# Mutating a nanobody against a fungal stress-response A/B barrel protein

The starting design is a 118-residue nanobody modelled against a stress-response A/B barrel domain-containing protein from Pleosporomycetidae. It sits across a target loop and the nearby helices.

Target sequence: MASPVVRLTLFKIPDPQDIDYLVAKFSTIQTDAVKVPAKPYIFAASTSKLHEEPRNQGYTVVARIIFHSMADMEYYDKECPAHAAIKEAGKGKATEPPLIVSMDANPAEAKRMMAMLKETYGDDGEGGKV

Starting nanobody: QVQLQESGGGLVQAGGSLRLSCAASAANVIFLHAGWYRQAPGKERAAAAAASRSGYTVAADSVKGRFTISRDNAKNTVYLQMNSLKPEDTAVYYCAATVPRPPGRRYWGQGTQVTVSS

Backbone model:
Amino acid sequence: MASPVVRLTLFKIPDPQDIDYLVAKFSTIQTDAVKVPAKPYIFAASTSKLHEEPRNQGYTVVARIIFHSMADMEYYDKECPAHAAIKEAGKGKATEPPLIVSMDANPAEAKRMMAMLKETYGDDGEGGKV
Amino acid sequence: QVQLQESGGGLVQAGGSLRLSCAASAANVIFLHAGWYRQAPGKERAAAAAASRSGYTVAADSVKGRFTISRDNAKNTVYLQMNSLKPEDTAVYYCAATVPRPPGRRYWGQGTQVTVSS
């Protein structure tokens, strides 16, 4: 059974203006991300500035992206031009490489996402022709 | 109900160029991702290129460097510039686009023939 994959990327960006810039660059990633074939492959994306917290260990920004699959997350990492543009925009702004973690969506999220995927890509609504 | 219509196909000599267009029948439709596919005689339909609404593009390895997808969101139109055409590019070319509502629903055009002669 395919499972949606949740990815968190945390950045150590100290400059408030750079924080706001990166958050803005991420704000359209769900619709900017493109692959062949021309289908969306991100269920949801949000990126936020983190509240100050002594236990943050210097992290200041988190991007949370839910992919349709592990393969789509790998494509996002290695080949997606929209993600490549974000990497370029953030170059030199973080004090170290981002922390990246990923996990399967929990059962409730997976159920919602699979229902949304069926509604979206189910053959009932496709106008596909050869 | 949205219809996509391709145009710009035809007969061209090897080494030549063509520009395909794909326009929506309805003015108020927003396309998120748009792409071009092709089906050669005896082959399965394959994706050639795709573009996001904001203009990020990708192309299949077989056409990279020769085909360029673009879009004009104001005209709700998607283009495929095809350069350095080869006989193996002969195919029916289809456009396809996805919409936000329902999320990810995809519409297809009827296709336009491109024939590349040697």
């Amino acid at each position: 059974m395919a499972s949606p994959v949740v990815r968190l990327t945390l950045f150590k960006i100290p400059d408030p203006q750079d924080i706001d810039y990166l958050v803005a660059k991420f704000s359209t990633i769900q619709t900017d991300a493109v692959k062949v074939p021309a289908k969306p492959y991100i269920f949801a994306a949000s990126t936020s500035k983190l509240h100050e917290e002594p236990r943050n260990q210097g992290y200041t920004v988190v991007a949370r992206i839910i992919f349709h699959s592990m393969a789509d997350m790998e494509y996002y990492d290695k080949e997606c031009p929209a993600h490549a543009a974000i990497k370029e925009a953030g170059k030199g702004k973080a004090t170290e490489p981002p922390l990246i973690v990923s996990m399967d969506a929990n059962p409730a999220e997976a159920k919602r996402m699979m229902a949304m995927l069926k509604e979206t890509y189910g053959d009932d609504g496709e106008g596909g022709k050869v | 109900q949205v219809q996509l219509q391709e145009s710009g196909g035809g007969l061209v000599q090897a080494g030549g160029s063509l520009r395909l267009s794909c326009a929506a029948s309805a003015a108020n439709v927003i396309f998120l991702h748009a792409g071009w596919y092709r089906q050669a005689p005896g082959k399965e339909r394959a994706a050639a290129a795709a573009a996001s609404r904001s203009g990020y593009t990708v192309a299949a390895d077989s056409v990279k460097g020769r085909f360029t997808i673009s879009r004009d969101n104001a005209k709700n139109t998607v283009y495929l510039q095809m350069n350095s055409l080869k006989p193996e590019d002969t195919a029916v070319y289809y456009c396809a686009a996805t919409v936000p509502r329902p999320p990810g629903r995809r519409y297809w055009g009827q296709g336009t023939q491109v024939t590349v002669s040697s």

Numbering runs sequentially along each chain, without an antibody scheme. The nanobody's His33 (CDR1), Tyr37 and Ala47 (framework), and Ala50 and Val58 (CDR2) meet the target loop spanning Ala33 to Pro40. CDR2 also gathers around target Asp32, while CDR3 reaches target Thr120. All structures and binding changes here are computed predictions, not measurements.

## Tyr56 to Gln

Problem: Tyr56 in CDR2 rests against target Asp32, Pro81, Ala82 and Ala85. Will the target be bound less tightly with Gln here?

Solution: Yes, far less tightly, by prediction. The mutant has no reliable pose, suggesting that a flexible polar side chain cannot replace the ring on this mostly nonpolar patch. Tyr56 stays.

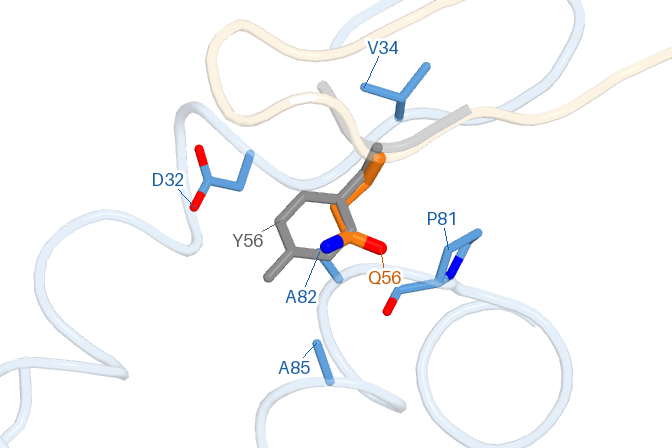
Tyr56 to Gln near target Asp32, Pro81, Ala82 and Ala85, with the old side chain gray, the new one orange and target residues blue. The close-ups each come from a single predicted structure, whose polar contacts are dashed; the discussion ignores those that don't recur across predictions.

## Arg106 to Gln

Problem: Arg106 in CDR3 lies near target Lys39, which is also positive. Can we substitute Gln without losing binding?

Solution: Yes, binding is predicted to improve. Gln106 hydrogen-bonds to the backbone of target Ala38, and binder Trp108 gains target Val130, although His33 loses target Val34. Relief of charge repulsion is the likely reason. This becomes the best design so far.

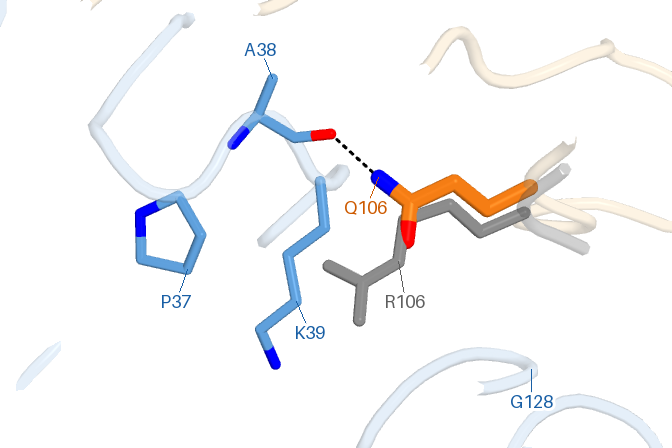
Arg106 to Gln beside target Pro37, Ala38 and Lys39.

## Gly35 to Met and Ser54 to Glu

Problem: Gly35 in CDR1 grazes target Ala38, and Ser54 in CDR2 hydrogen-bonds to target Asp32. Could Met35 with Glu54 weaken the interaction?

Solution: Yes, it is expected to weaken greatly, and no dependable pose emerges. Met may crowd the loop and Glu may repel Asp32, but their effects cannot be separated. Neither is kept.

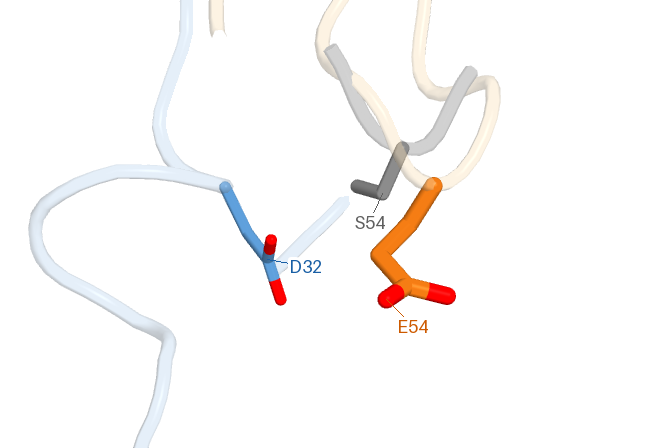
Ser54 to Glu beside target Asp32.

## Ser52 to Leu

Problem: Ser52 in CDR2 sits against target Asp32. Is a Leu mutant expected to keep, gain or lose binding?

Solution: It is predicted to lose a great deal. Its placement is uncertain, but a bulky hydrocarbon probably fits poorly so close to a carboxylate. Ser52 stays.

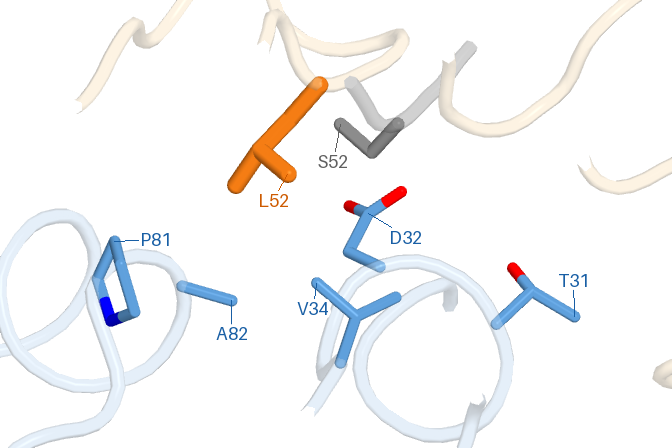
Ser52 to Leu near target Thr31, Asp32 and Val34.

## His33 to Ile

Problem: Binder His33 hydrogen-bonds to the target backbone at Thr31 and Ala33 and touches Ala38 and Pro40. With Ile here, would the nanobody lose grip?

Solution: No, its modelled grip tightens. Ile33 gives up the hydrogen bonds but keeps both nonpolar contacts, and binder Tyr37 now leans on target Ala38. A hydrophobic side chain plausibly suits alanine and proline better, and costs less to remove from water. Ile33 is carried forward.

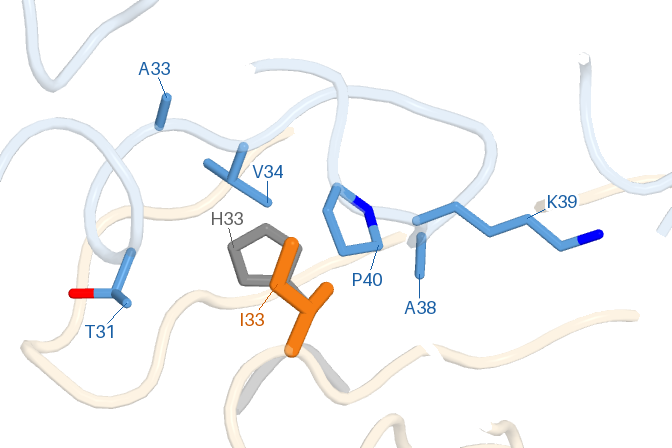
His33 to Ile among target Thr31, Ala33, Ala38 and Pro40.

## Ile33 to Val and Arg105 to Asn

Problem: Ile33 contacts target Ala38 and Pro40, while Arg105 in CDR3 only brushes target Thr120. Will the target be bound less tightly with Val33 and Asn105?

Solution: Yes, predicted binding is weaker. Val33 keeps the same partners, and Asn105 has no consistent one. Binder Gly104 loses a backbone hydrogen bond to target Tyr121, and Trp108 leaves target Val130. A shift in CDR3 or thinner packing by Val could be responsible. Both mutations are dropped.

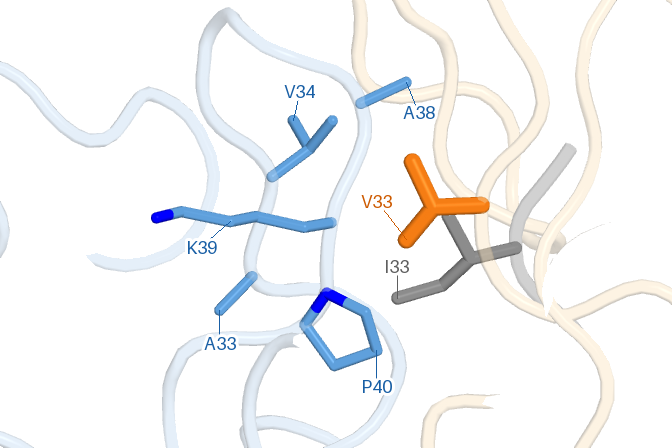
Ile33 to Val beside target Ala38, Lys39 and Pro40.

## Gly104 to Ile and Gln106 to Thr

Problem: In CDR3, the Gly104 backbone hydrogen-bonds to target Tyr121, and Gln106 to the backbone of target Ala38. Can we introduce Ile104 and Thr106 without losing binding?

Solution: No, computed binding drops sharply. Ile104 rests on target Thr120 and Thr106 just reaches target Asp124. Both hydrogen bonds disappear, as does one from binder Pro103 to Thr120. Two beta-branched residues may distort CDR3, and neither is kept.

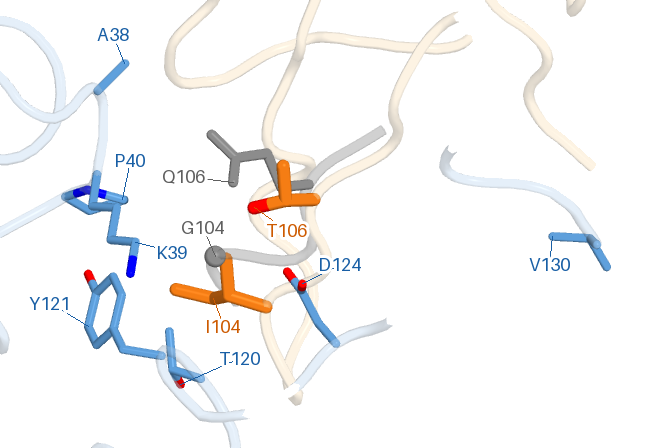
Gly104 to Ile and Gln106 to Thr near target Ala38, Thr120, Tyr121 and Asp124.

## Val58 to Thr and Gly104 to Ala

Problem: Val58 touches target Val34, Lys35, Val36 and Pro81, and the Gly104 backbone bonds to target Tyr121. Could Thr58 with Ala104 weaken the interaction?

Solution: Unlikely; it is predicted to strengthen. Thr58 keeps only Val34 and Lys35, while Ala104 takes over from Pro103 in making a backbone hydrogen bond to target Thr120. Binder Thr98 gains packing and a hydrogen bond with Tyr121, Pro103 meets target Glu119, and Gln106 loses its bond to target Ala38. A methyl group may settle CDR3 favorably, though neither mutation is tested alone. Both join the best design so far.

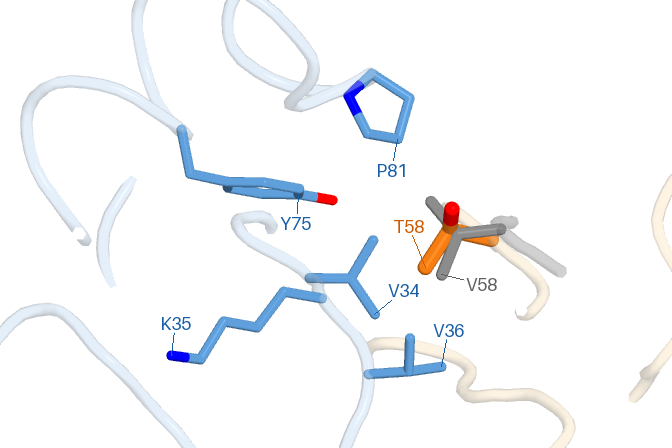
Val58 to Thr near target Val34, Lys35, Val36 and Pro81.

## Ile33 to Glu and Tyr56 to Trp

Problem: Ile33 now covers target Ala38, Lys39 and Pro40, and Tyr56 covers target Asp32, Pro81, Ala82 and Ala85. Should Glu33 with Trp56 keep, gain or lose binding?

Solution: A large loss is predicted, with no trustworthy pose. Glu may bury a charge against nonpolar residues despite the nearby lysine, or Trp may be too large. Neither is adopted.

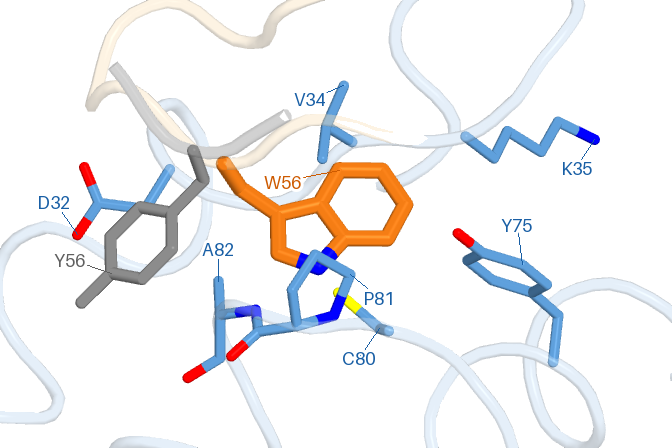
Tyr56 to Trp, overlaid on the earlier design's pose, near target Asp32, Pro81 and Ala82.

## Gly35 to Ile

Problem: Binder Gly35 makes only glancing contact with target Ala38. Would an Ile mutant lose grip?

Solution: Yes, its predicted grip loosens greatly, and it cannot be placed reliably. Together with the earlier Met mutant, this suggests there is little room for bulk here. Gly35 stays.

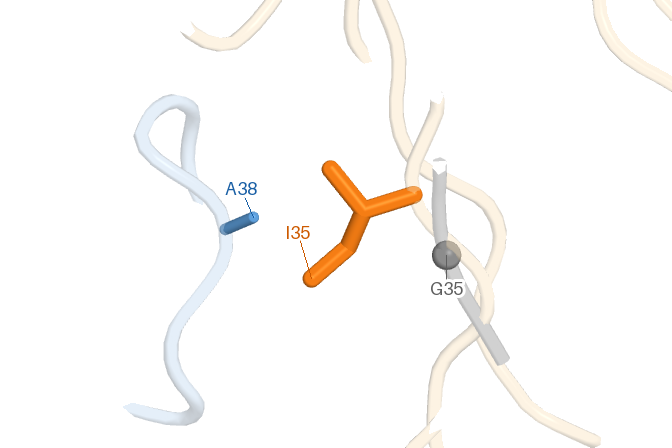
Gly35 to Ile beside target Ala38.

## Ser54 to Thr and Ala104 to Val

Problem: Ser54 hydrogen-bonds to target Asp32, and the Ala104 backbone to target Thr120. Will the target be bound less tightly with Thr54 and Val104?

Solution: No, about equally tightly in the prediction. Thr54 preserves the hydroxyl and its bond. Val104 merely skims Thr120, and binder Pro103 and Trp108 lose target Glu119 and Val130, respectively. The contacts do not explain why these losses cost so little. The best design so far is unchanged.

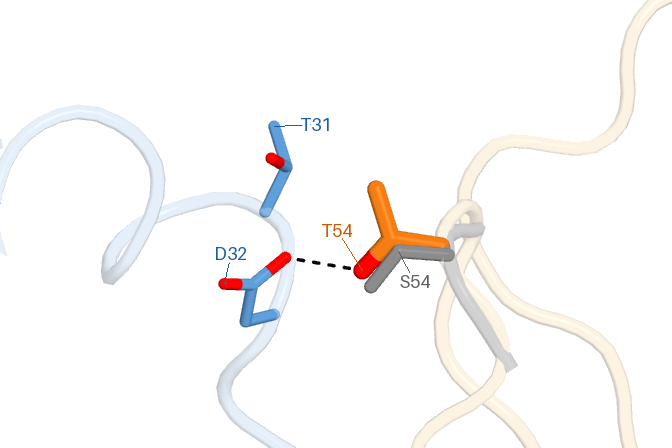
Ser54 to Thr beside target Thr31 and Asp32.

## Ala50 to Met

Problem: Ala50 in CDR2 lies against target Ala38. Can we put Met here without losing binding?

Solution: No, binding is expected to fall steeply. The nanobody adopts a different pose, in which Met50 has no stable target contact. The longer side chain probably blocks the loop's close approach. Ala50 stays.

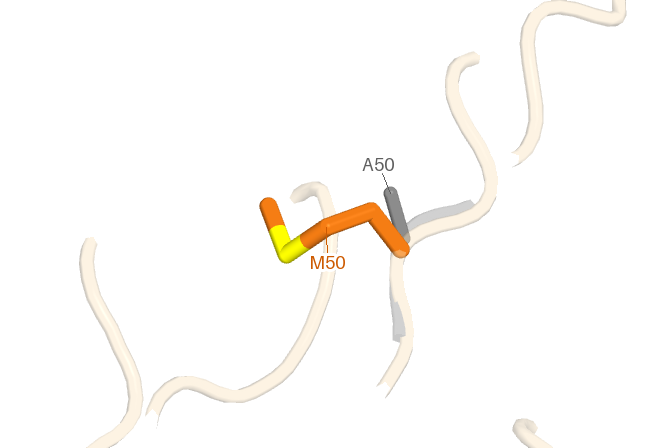
Ala50 to Met, with the old binder overlaid on the new pose and no target residue near enough to draw.

## Ser52 to Asn and Tyr56 to Phe

Problem: Ser52 touches target Asp32 and hydrogen-bonds to its backbone, while Tyr56 spans target Asp32, Pro81, Ala82 and Ala85. Could Asn52 with Phe56 weaken the interaction?

Solution: Yes, severe weakening is predicted, with no convincing pose. Asn may be too large, as Leu seems to be, although losing the tyrosine hydroxyl could also matter. Both are discarded.

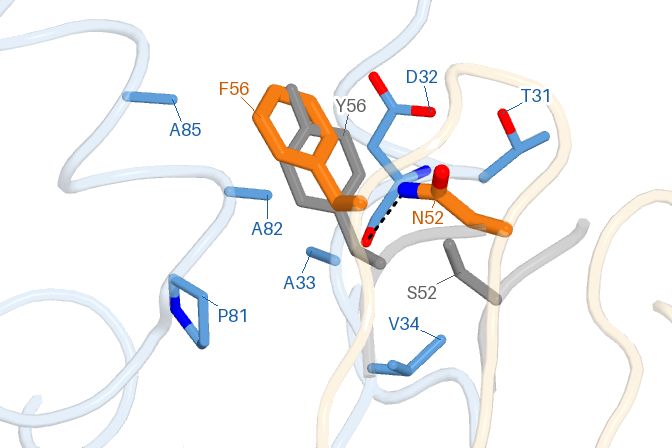
Ser52 to Asn and Tyr56 to Phe near target Asp32, Pro81, Ala82 and Ala85.

## Gln106 to Arg

Problem: Binder Gln106 now rests against target Tyr121. Is restoring Arg expected to keep, gain or lose binding?

Solution: It is expected to lose heavily, and no reliable pose is found. Renewed repulsion from target Lys39 would fit both this result and the earlier opposite swap. Gln106 stays.

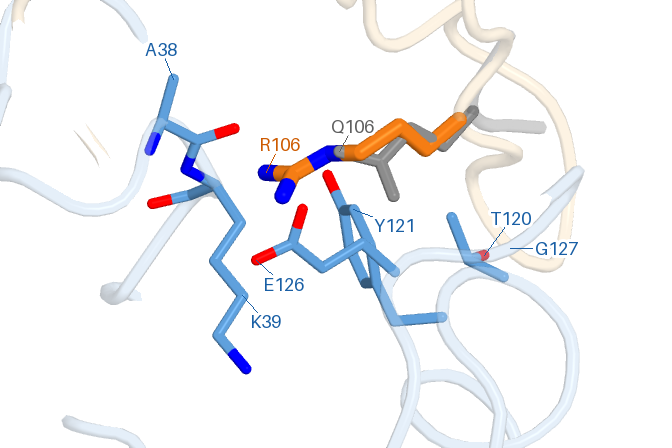
Gln106 to Arg, overlaid on the earlier design's pose, near target Ala38, Lys39 and Tyr121.

## Ser54 to Gly and Thr58 to Val

Problem: Ser54 hydrogen-bonds to target Asp32, and Thr58 touches target Val34 and Lys35. With Gly54 and Val58, would the nanobody lose grip?

Solution: No, its computed grip tightens. Gly54 only grazes target Thr31 and Asp32, but binder Arg53 gains a backbone-to-backbone hydrogen bond with Thr31. Val58 regains target Pro81 and Ser52 meets target Val34, while Trp108 loses target Val130. Glycine may let CDR2 bend closer and valine may improve nonpolar packing, so credit cannot be assigned. Both are kept.

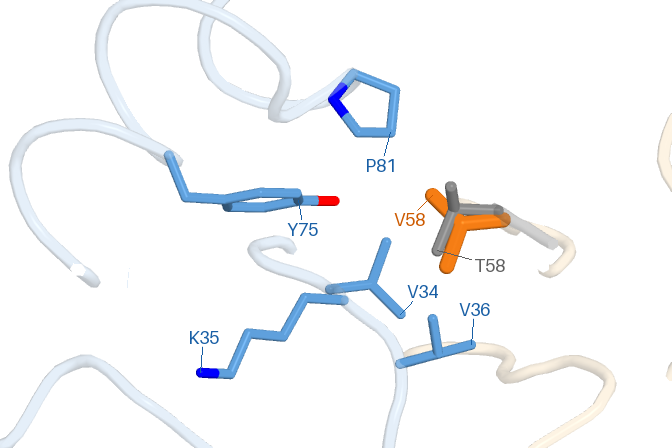
Thr58 to Val near target Val34, Lys35 and Pro81.

## What this target wants from a binder

The best design overall carries His33 to Ile, Ser54 to Gly, Gly104 to Ala and Arg106 to Gln. Its interface is confidently modelled, and its predicted binding is far better than the starting design's.

Final nanobody: QVQLQESGGGLVQAGGSLRLSCAASAANVIFLIAGWYRQAPGKERAAAAAASRGGYTVAADSVKGRFTISRDNAKNTVYLQMNSLKPEDTAVYYCAATVPRPPARQYWGQGTQVTVSS

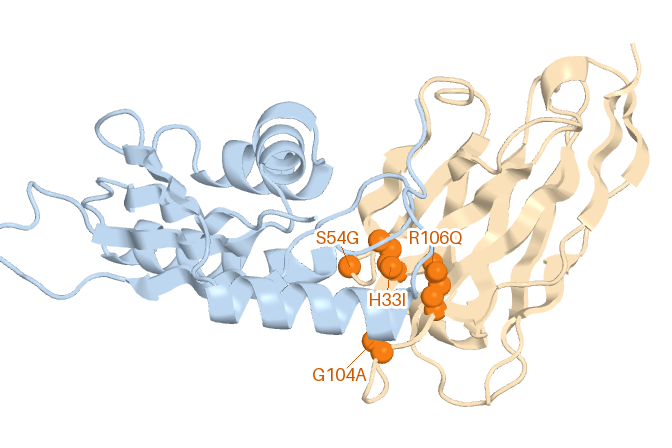
The final complex, with the target pale blue, the binder pale orange and side chains that differ from the start as orange spheres.

The predictions favor a close, largely nonpolar fit around the target loop, supplied by binder Ile33, Tyr37, Ala47 and Val58, with small residues at 35 and 50. They favor Tyr56 against the helix bearing target Pro81, and compact Ser52 and Gly54 beside target Asp32. A side-chain hydrogen bond from position 54 appears dispensable. In CDR3, they favor neutral Gln106 and small Ala104, which join Thr98 and Pro103 against target Glu119 to Tyr121.

They argue against bulk at binder positions 35, 50 and 52, Gln at 56, and Arg at 106. Glu at 33 or 54, other aromatics at 56, and Ile104 with Thr106 also deserve caution, although that evidence comes only from paired mutations.